Researcher: The target is SpoVG, a putative septation protein from Bacillota, and the sequence may cover only one domain of it. The binder is an 83-residue minibinder. Both chains are numbered from their first residue.

Target sequence: MQITDVRVRKIAAEGKMKAIVSVTFDNEFVVHDIKVIEGQNGLFIAMPSRKTPDGEFKDIAHPINTQTREKIQKAILGEYEKVKNEETVTEEKVEE

Starting design: SFADEERMVDAIMDVVAEMRPESPDEEEVMHEFLLRHAMTPEGMAVLRAAGDSSDEAFMRFVREKMAALRPQFEREFRERQQQ

Here is the predicted structure of the unmutated complex.
């Protein structure tokens, strides 16, 4: 499984949630709404999840082993740092 | 809204930091756990009732959830480590 594109859709100016990204796998499959978060031990990612009325969440996409989790995180954080150093990403429409 | 979600994530990470997770893996699992149990319709109501000036009420709500569900968190973290 190859990560073939990472797009930083929004960069937050302040706070612990630093960015929202989308990742494309093998030029065939995309996952939206992955969050980049600043923790005590550096940046990490949170996968998108669906909440239910009773408060239960399930990730709608997630890695199932540490090797894949680290591969996805490394790709996302690398692109985030690159885009952040280029100052800003061109404004994108926020979809509701 | 998106802004409300940003506020909730920030508040949850502040609570995670207070709890001093011992590893990056524990921090990540703790964040996922609190997102599941605190980013709820009840939690959103707590955040919005406090208005735009303070997240303290929501942070207290998050702390209460973690305290009440600590054994469940410890079990879920242990299970993640077995993957």
């Amino acid at each position: 499984m190859q990560i073939t594109d990472v797009r930083v859709r929004k960069i937050a100016a302040e706070g612990k949630m630093k960015a929202i990204v989308s990742v494309t796998f093998d030029n065939e499959f995309v996952v939206h709404d992955i969050k980049v978060i600043e923790g005590q031990n550096g940046l990490f990612i949170a996968m998108p999840s669906r909440k239910t009325p009773d408060g239960e969440f399930k990730d709608i996409a997630h890695p199932i082993n540490t090797q894949t989790r680290e591969k996805i995180q490394k790709a996302i954080l690398g692109e985030y740092e690159k885009v952040k150093n280029e100052e800003t990403v061109t404004e994108e429409k926020v979809e509701e | 809204s998106f802004a409300d979600e940003e506020r909730m994530v920030d508040a949850i990470m502040d609570v995670v930091a207070e709890m001093r997770p011992e590893s990056p893996d524990e921090e990540e699992v703790m964040h996922e756990f609190l997102l599941r149990h605190a980013m709820t319709p009840e939690g959103m109501a707590v955040l919005r009732a406090a208005g735009d000036s303070s997240d303290e009420a929501f942070m207290r709500f998050v702390r209460e959830k973690m305290a009440a569900l600590r054994p469940q968190f410890e079990r879920e973290f242990r299970e993640r480590q077995q993957q």

How does the starting design sit?

Modeller: Mostly through its first two helices. On helix 1, the binder's F2 rests against the target's K10, M17 and I20, E6 and V9 lie along M17, and M13 reaches K16, I37 and F44. The side chain of D10 hydrogen-bonds to the backbone of the target's K16. On helix 2, E27 bonds to N41 and to the backbone of Q40, H31 touches F44, and R36 lies on F57. Far along the chain, on helix 4, R80 sits against the target's R69 despite their matching charges. All of this is computed, not measured: the structures are models, and each verdict on binding comes from how a structure prediction model rated the interface.

Researcher: Start on helix 1, with A to E at position 17, near the target's Q40. Is binding better in this mutant, or not?

Modeller: Not better; predicted binding is about unchanged, so the starting design remains the reference. A17 makes only slight contact with the target's Q40, while E17 packs against it and hydrogen-bonds to it. Elsewhere, the binder's V9 loses its contact with I37, which may offset the gain.

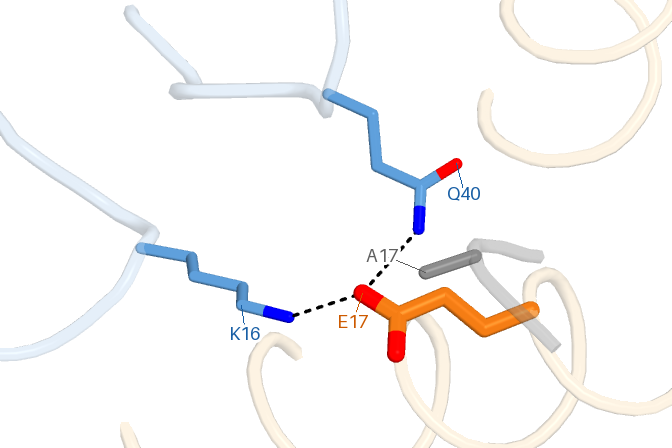
Close-up of A17E beside the target's K16 and Q40, with the old side chain gray, the new one orange and the target's residues blue. The close-ups each come from a single predicted structure, whose polar contacts are dashed; the text follows the consensus of the predictions, so the two can differ.

Researcher: Next, M to W at position 13, also on helix 1. Does the replacement leave the binder better or worse than the reference?

Modeller: Worse, by prediction, so the reference stays. M13 nestles against the target's K16, I37 and F44. The model can't settle on a position for W13, perhaps because the larger side chain is hard to fit among those residues.

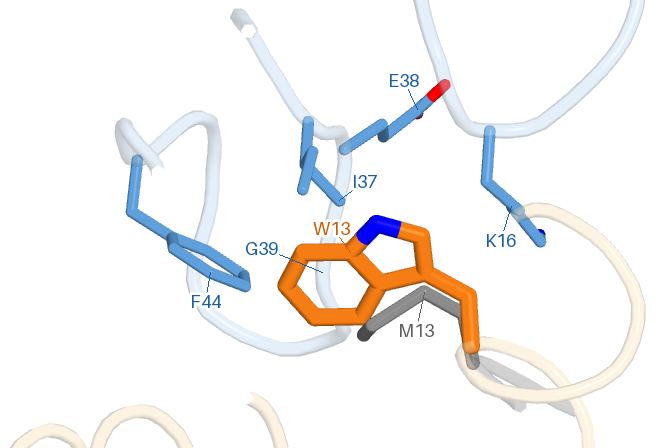
Close-up of M13W, laid onto the earlier design's pose, with the target's K16, I37, E38, G39 and F44.

Researcher: On helix 2, take E to S at position 27. Is this mutant predicted to improve on the reference?

Modeller: No, a step backward, and the reference is kept. E27's side chain bonds to the target's N41 and to the backbone of Q40. S27 has no reliable placement. Serine is shorter and uncharged, so it probably can't replace what glutamate does here.

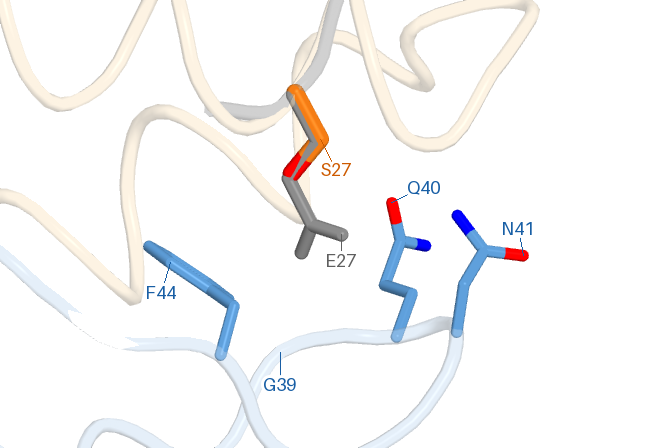
Close-up of E27S, laid onto the earlier design's pose, with the target's G39, Q40, N41 and F44.

Researcher: Back on helix 1, D to W at position 10. Does this mutant bind more tightly than the reference?

Modeller: No, less tightly, according to the prediction; the reference doesn't change. D10 touches the target's G15 and hydrogen-bonds to the backbone of K16. W10 is not placed with confidence. A likely reason is that a bulky, mostly nonpolar ring is a poor substitute for a small acid beside a lysine.

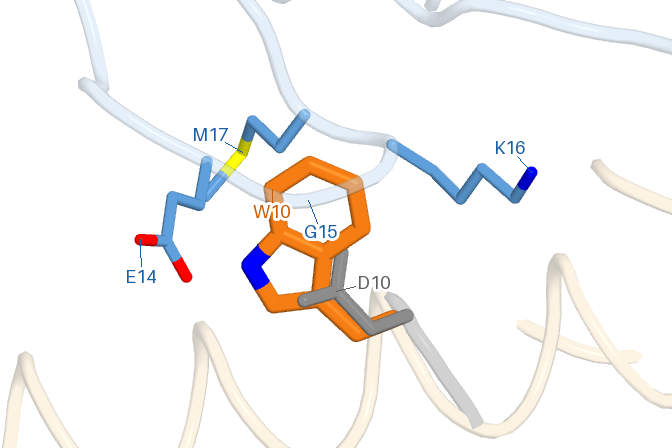
Close-up of D10W, laid onto the earlier design's pose, with the target's E14, G15, K16 and M17.

Researcher: Now a double mutant on helix 1: E to M at position 6, together with A to E at position 17 again. Does it gain or lose affinity?

Modeller: It gains affinity, by prediction, and becomes the new reference. E6 touches only the target's M17; M6 reaches both A12 and M17. E17 now packs on Q40 and forms a salt bridge with K16. Since A17E alone made little difference, the gain points to E6M or to the pairing. A nonpolar side chain plausibly suits A12 and M17 better than a charged one.

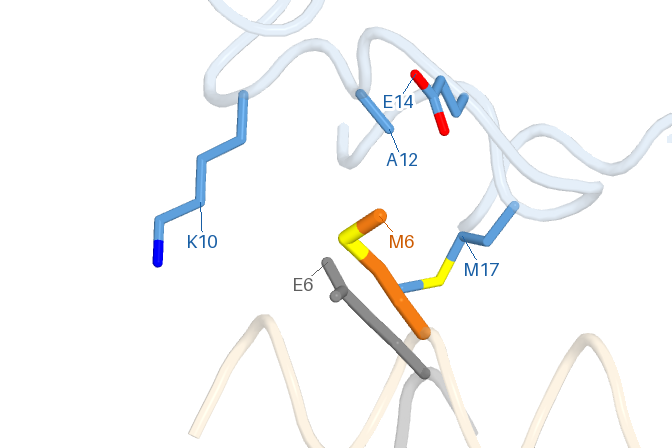
Close-up of E6M with the target's K10, A12, E14 and M17.

Researcher: On helix 2 of that new reference, P to H at position 24 and E to W at position 28, made together. Is binding better, or not?

Modeller: Not better. It's predicted to be far worse, so the reference holds. P24 packs on the target's N41 and E28 on F44, whereas neither H24 nor W28 gets a dependable position. Both contacts are in doubt at once, and the result can't say which replacement does the damage.

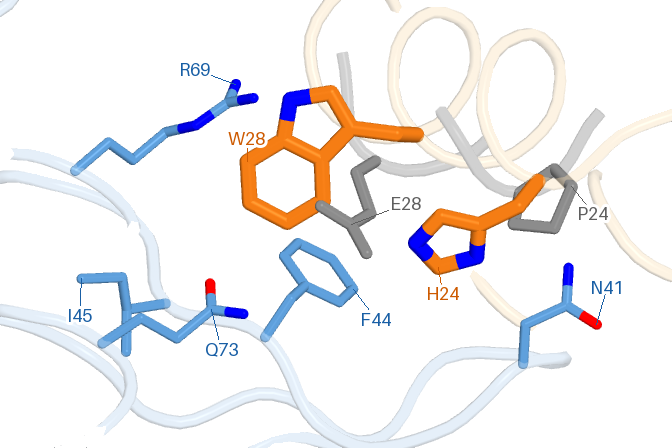
Close-up of P24H and E28W with the target's N41, F44, I45, R69 and Q73.

Researcher: Another pair: F to M at position 2 on helix 1, and R to Q at position 36 on helix 2. Better or worse than the reference?

Modeller: Worse, in the model's estimate, and the reference stands. F2 packs on the target's K10, A12, M17 and I20. R36 lies against S49, F57 and K58 and pairs with the acidic D59. Neither new side chain is confidently placed. Glutamine has no charge to offer D59, which may contribute, but the share of each replacement is unknown.

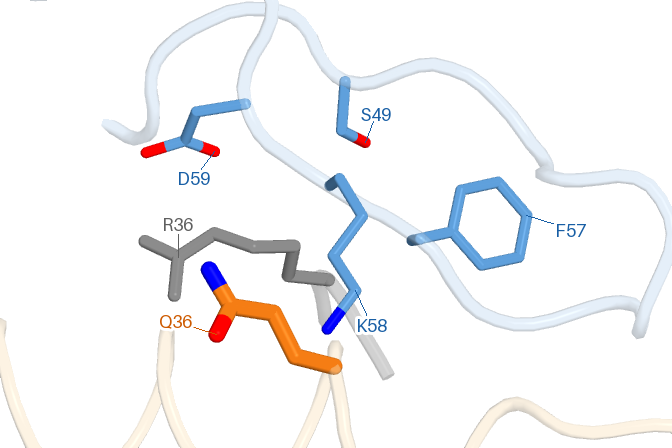
Close-up of R36Q with the target's S49, F57, K58 and D59.

Researcher: Then D to E at position 25 on helix 2, with M to R at position 44 on helix 3. Is this double mutant expected to be an improvement?

Modeller: Yes, an improvement, and it becomes the reference. The contacts don't explain why: neither position has a steady contact with the target, before or after. Elsewhere, the binder's M13 regains I37, but E17 loses its salt bridge with K16 and M39 loses K35. The credit can't be divided between the two replacements.

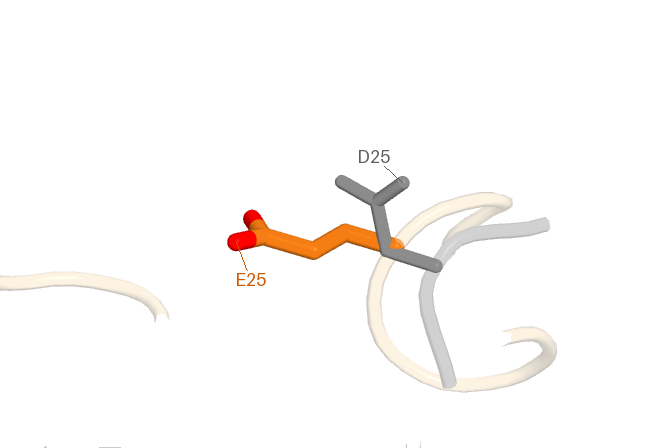
Close-up of D25E, where no target residue is close enough to be drawn.

Researcher: Back to position 2, now F to V, combined with R to Q at position 80 on helix 4. Does this mutant bind more tightly than the reference?

Modeller: No, it's predicted to bind far less tightly, and the reference is unchanged. F2 packs on the target's A12, M17, I20 and V94, and R80 on R69. Both V2 and Q80 lack a trustworthy placement. Valine is smaller than phenylalanine and may cover less of that nonpolar patch, but this pair alone can't separate the two effects.

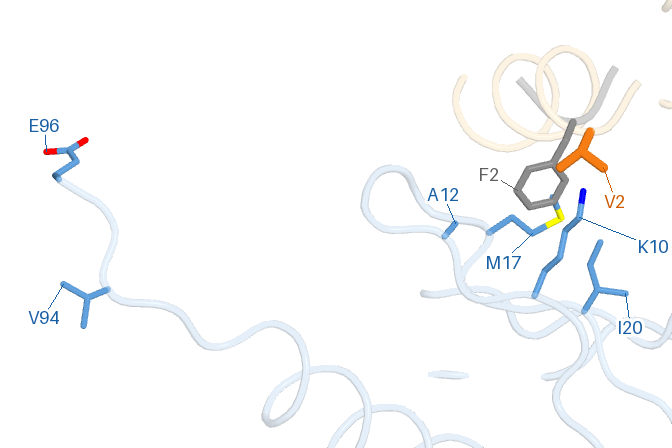
Close-up of F2V with the target's K10, A12, M17, I20, V94 and E96.

Researcher: Then position 80 by itself, R to K, which keeps the positive charge. Does the mutant gain or lose affinity?

Modeller: It loses affinity, and by a wide margin in the prediction, so the reference remains. R80 packs on the target's R69, but K80 has no clear position. Because lysine carries the same charge, charge alone can't be what makes arginine work; its broader, flatter end group may pack better.

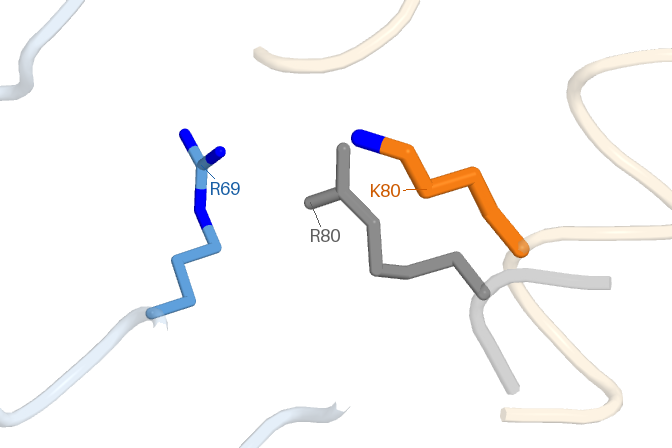
Close-up of R80K with the target's R69.

Researcher: Position 36 again, this time R to K, along with Q to T at position 83 in the tail loop. Is binding better, or not?

Modeller: Not better; far worse, as predicted, and the reference is retained. K36 still packs on the target's S49, F57 and K58 but loses the salt bridge with D59. Q83 packs on I64 and N65 and hydrogen-bonds to R69; T83 gives that up for hydrogen bonds with T66 that use the binder's backbone. Either loss could matter, and they aren't separated here.

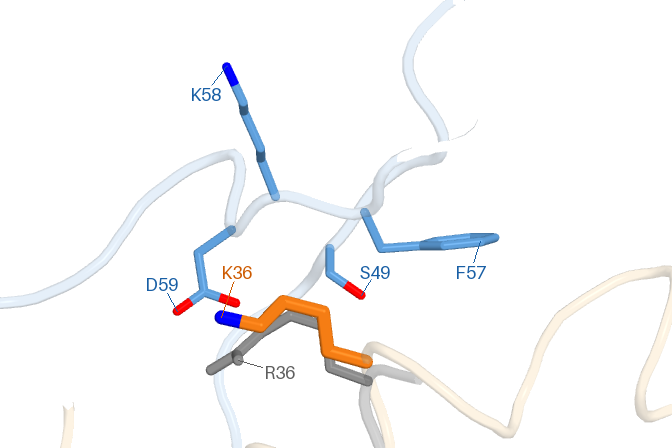
Close-up of R36K with the target's S49, F57, K58 and D59.

Researcher: On helix 2, H to A at position 31, facing the target's F44. Does it leave the binder better or worse?

Modeller: Better, by a large predicted margin, and this mutant is the new reference. Both H31 and A31 pack on F44, so the contact survives the change. A smaller, nonpolar side chain may simply fit better there. Around it, the binder's D14 gains a salt bridge with K16, E27 reaches G39 and M39 touches K35.

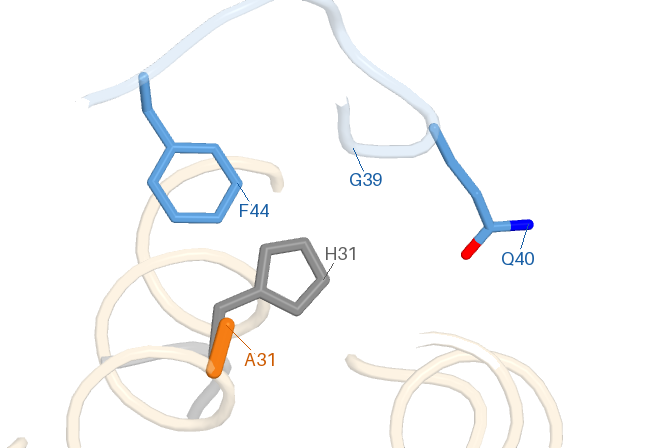
Close-up of H31A with the target's G39, Q40 and F44.

Researcher: With that as the reference, E to D at position 32 on helix 2, plus R to A at position 80. Is an improvement predicted?

Modeller: No, a large step backward, so the reference doesn't move. E32 packs on the target's A46, while D32 ends up near the like-charged D59. A80 has no steady contact with the target, and the binder's Q83 also loses I64, N65 and R69. The loss of R80 fits the earlier R80K result; what E32D adds is unclear.

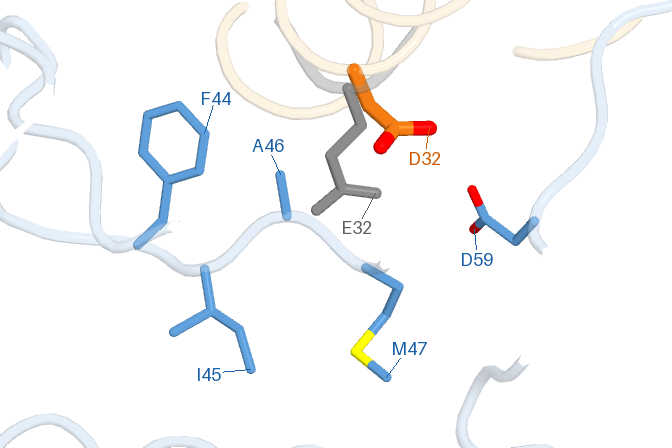
Close-up of E32D with the target's F44, I45, A46, M47 and D59.

Researcher: On helix 1, D to E at position 14, which keeps the negative charge. Does it bind more tightly than the reference?

Modeller: No, just as tightly, by prediction, and the reference stays. D14 forms a salt bridge with the target's K16, but E14 makes no steady contact. That salt bridge therefore seems to add little to the predicted binding.

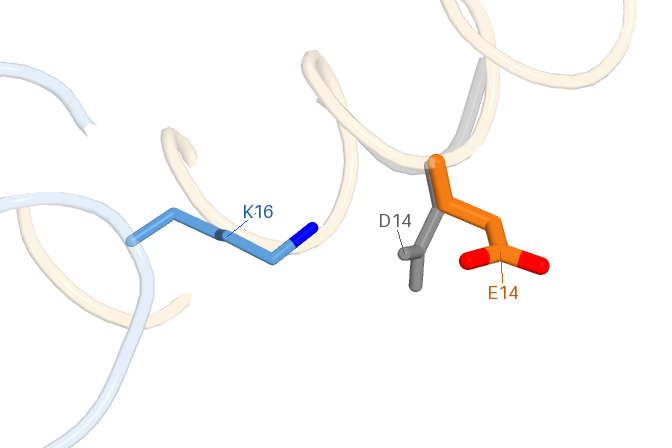
Close-up of D14E with the target's K16.

Researcher: If like charges meet at R80 and the target's R69, what about R to E at position 80? Does affinity rise or fall?

Modeller: It falls, in the prediction, and the reference is kept. E80 does form a salt bridge with R69, but the packing of R80 is gone, and Q83 loses its contacts with I64, N65 and R69. Opposite charge apparently doesn't make up for those losses.

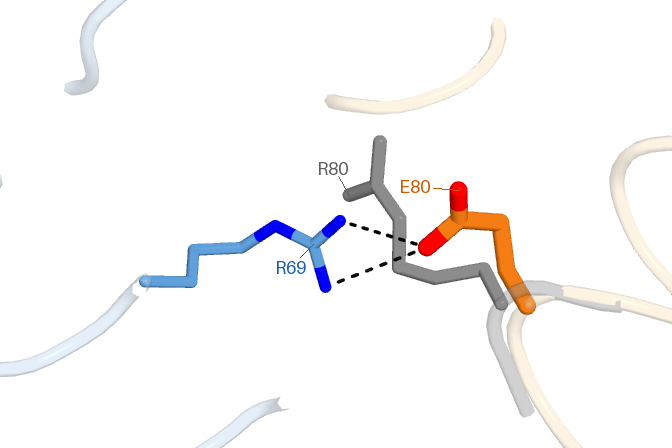
Close-up of R80E with the target's R69.

Researcher: One more pair: R to H at position 36 and T to S at position 40, in the loop after helix 2. Is binding better, or not?

Modeller: Not better; it's predicted to be worse, and the reference stands. H36 keeps S49 and hydrogen-bonds to D59 and to the backbone of M47, but it no longer packs on the target's F57 and K58 or forms the salt bridge. S40 still packs on F57, as T40 does. That makes R36H the likelier cause, though the two weren't tested apart.

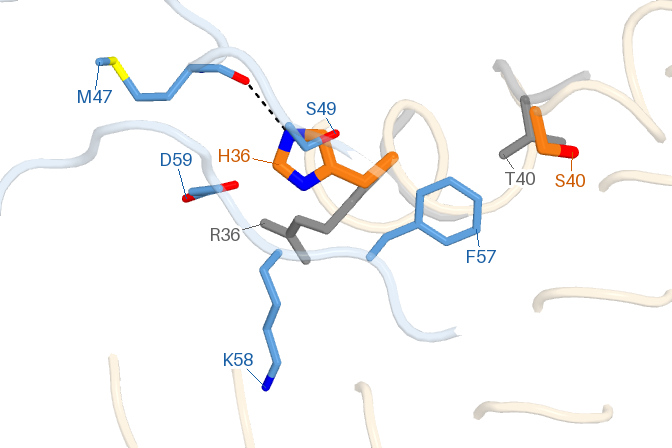
Close-up of R36H and T40S with the target's M47, S49, F57, K58 and D59.

Researcher: So which design is the overall best?

Modeller: The one that carries E6M, A17E, D25E, H31A and M44R. It's predicted to be far better than the starting design, with a confidently modelled interface. Whether it really binds is unknown.

Final design: SFADEMRMVDAIMDVVEEMRPESPEEEEVMAEFLLRHAMTPEGRAVLRAAGDSSDEAFMRFVREKMAALRPQFEREFRERQQQ

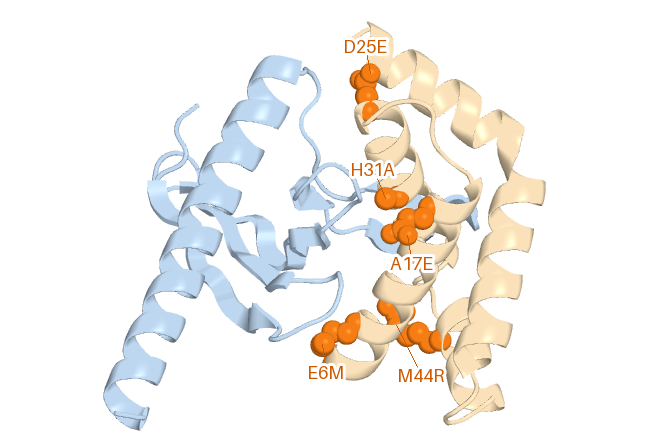
The whole final complex, with the target pale blue, the binder pale orange and the side chains that differ from the start shown as orange spheres.

Researcher: What does this target want from a binder?

Modeller: The predictions favor a nonpolar face on helix 1. That means phenylalanine at position 2 and methionine at 6 against the target's A12 and M17, and methionine rather than tryptophan at 13, by I37 and F44. The evidence at position 2 is softer, because both replacements there came with another change.

Between those residues, they favor a small acid at 10 for the backbone of K16. Position 14 accepts either acid, and glutamate at 17 is neutral by itself.

On helix 2, they favor glutamate at 27 for Q40 and N41, and a small nonpolar residue at 31 against F44. Arginine looks best at 36, where it can pack on F57 and pair with D59, although glutamine, lysine and histidine were each tried there only alongside another change. P24 and E28 are best left alone together, since only their joint replacement was tried.

The firmest lesson is arginine at 80. Lysine and glutamate each do worse there alone, and glutamine and alanine do worse in pairs. Q83 beside it is probably worth keeping too.

What to avoid is bulk at 10 or 13, a short polar side chain at 27, and trading R80's packing for a better charge match. The gain from D25E with M44R is a reminder that contacts don't account for everything.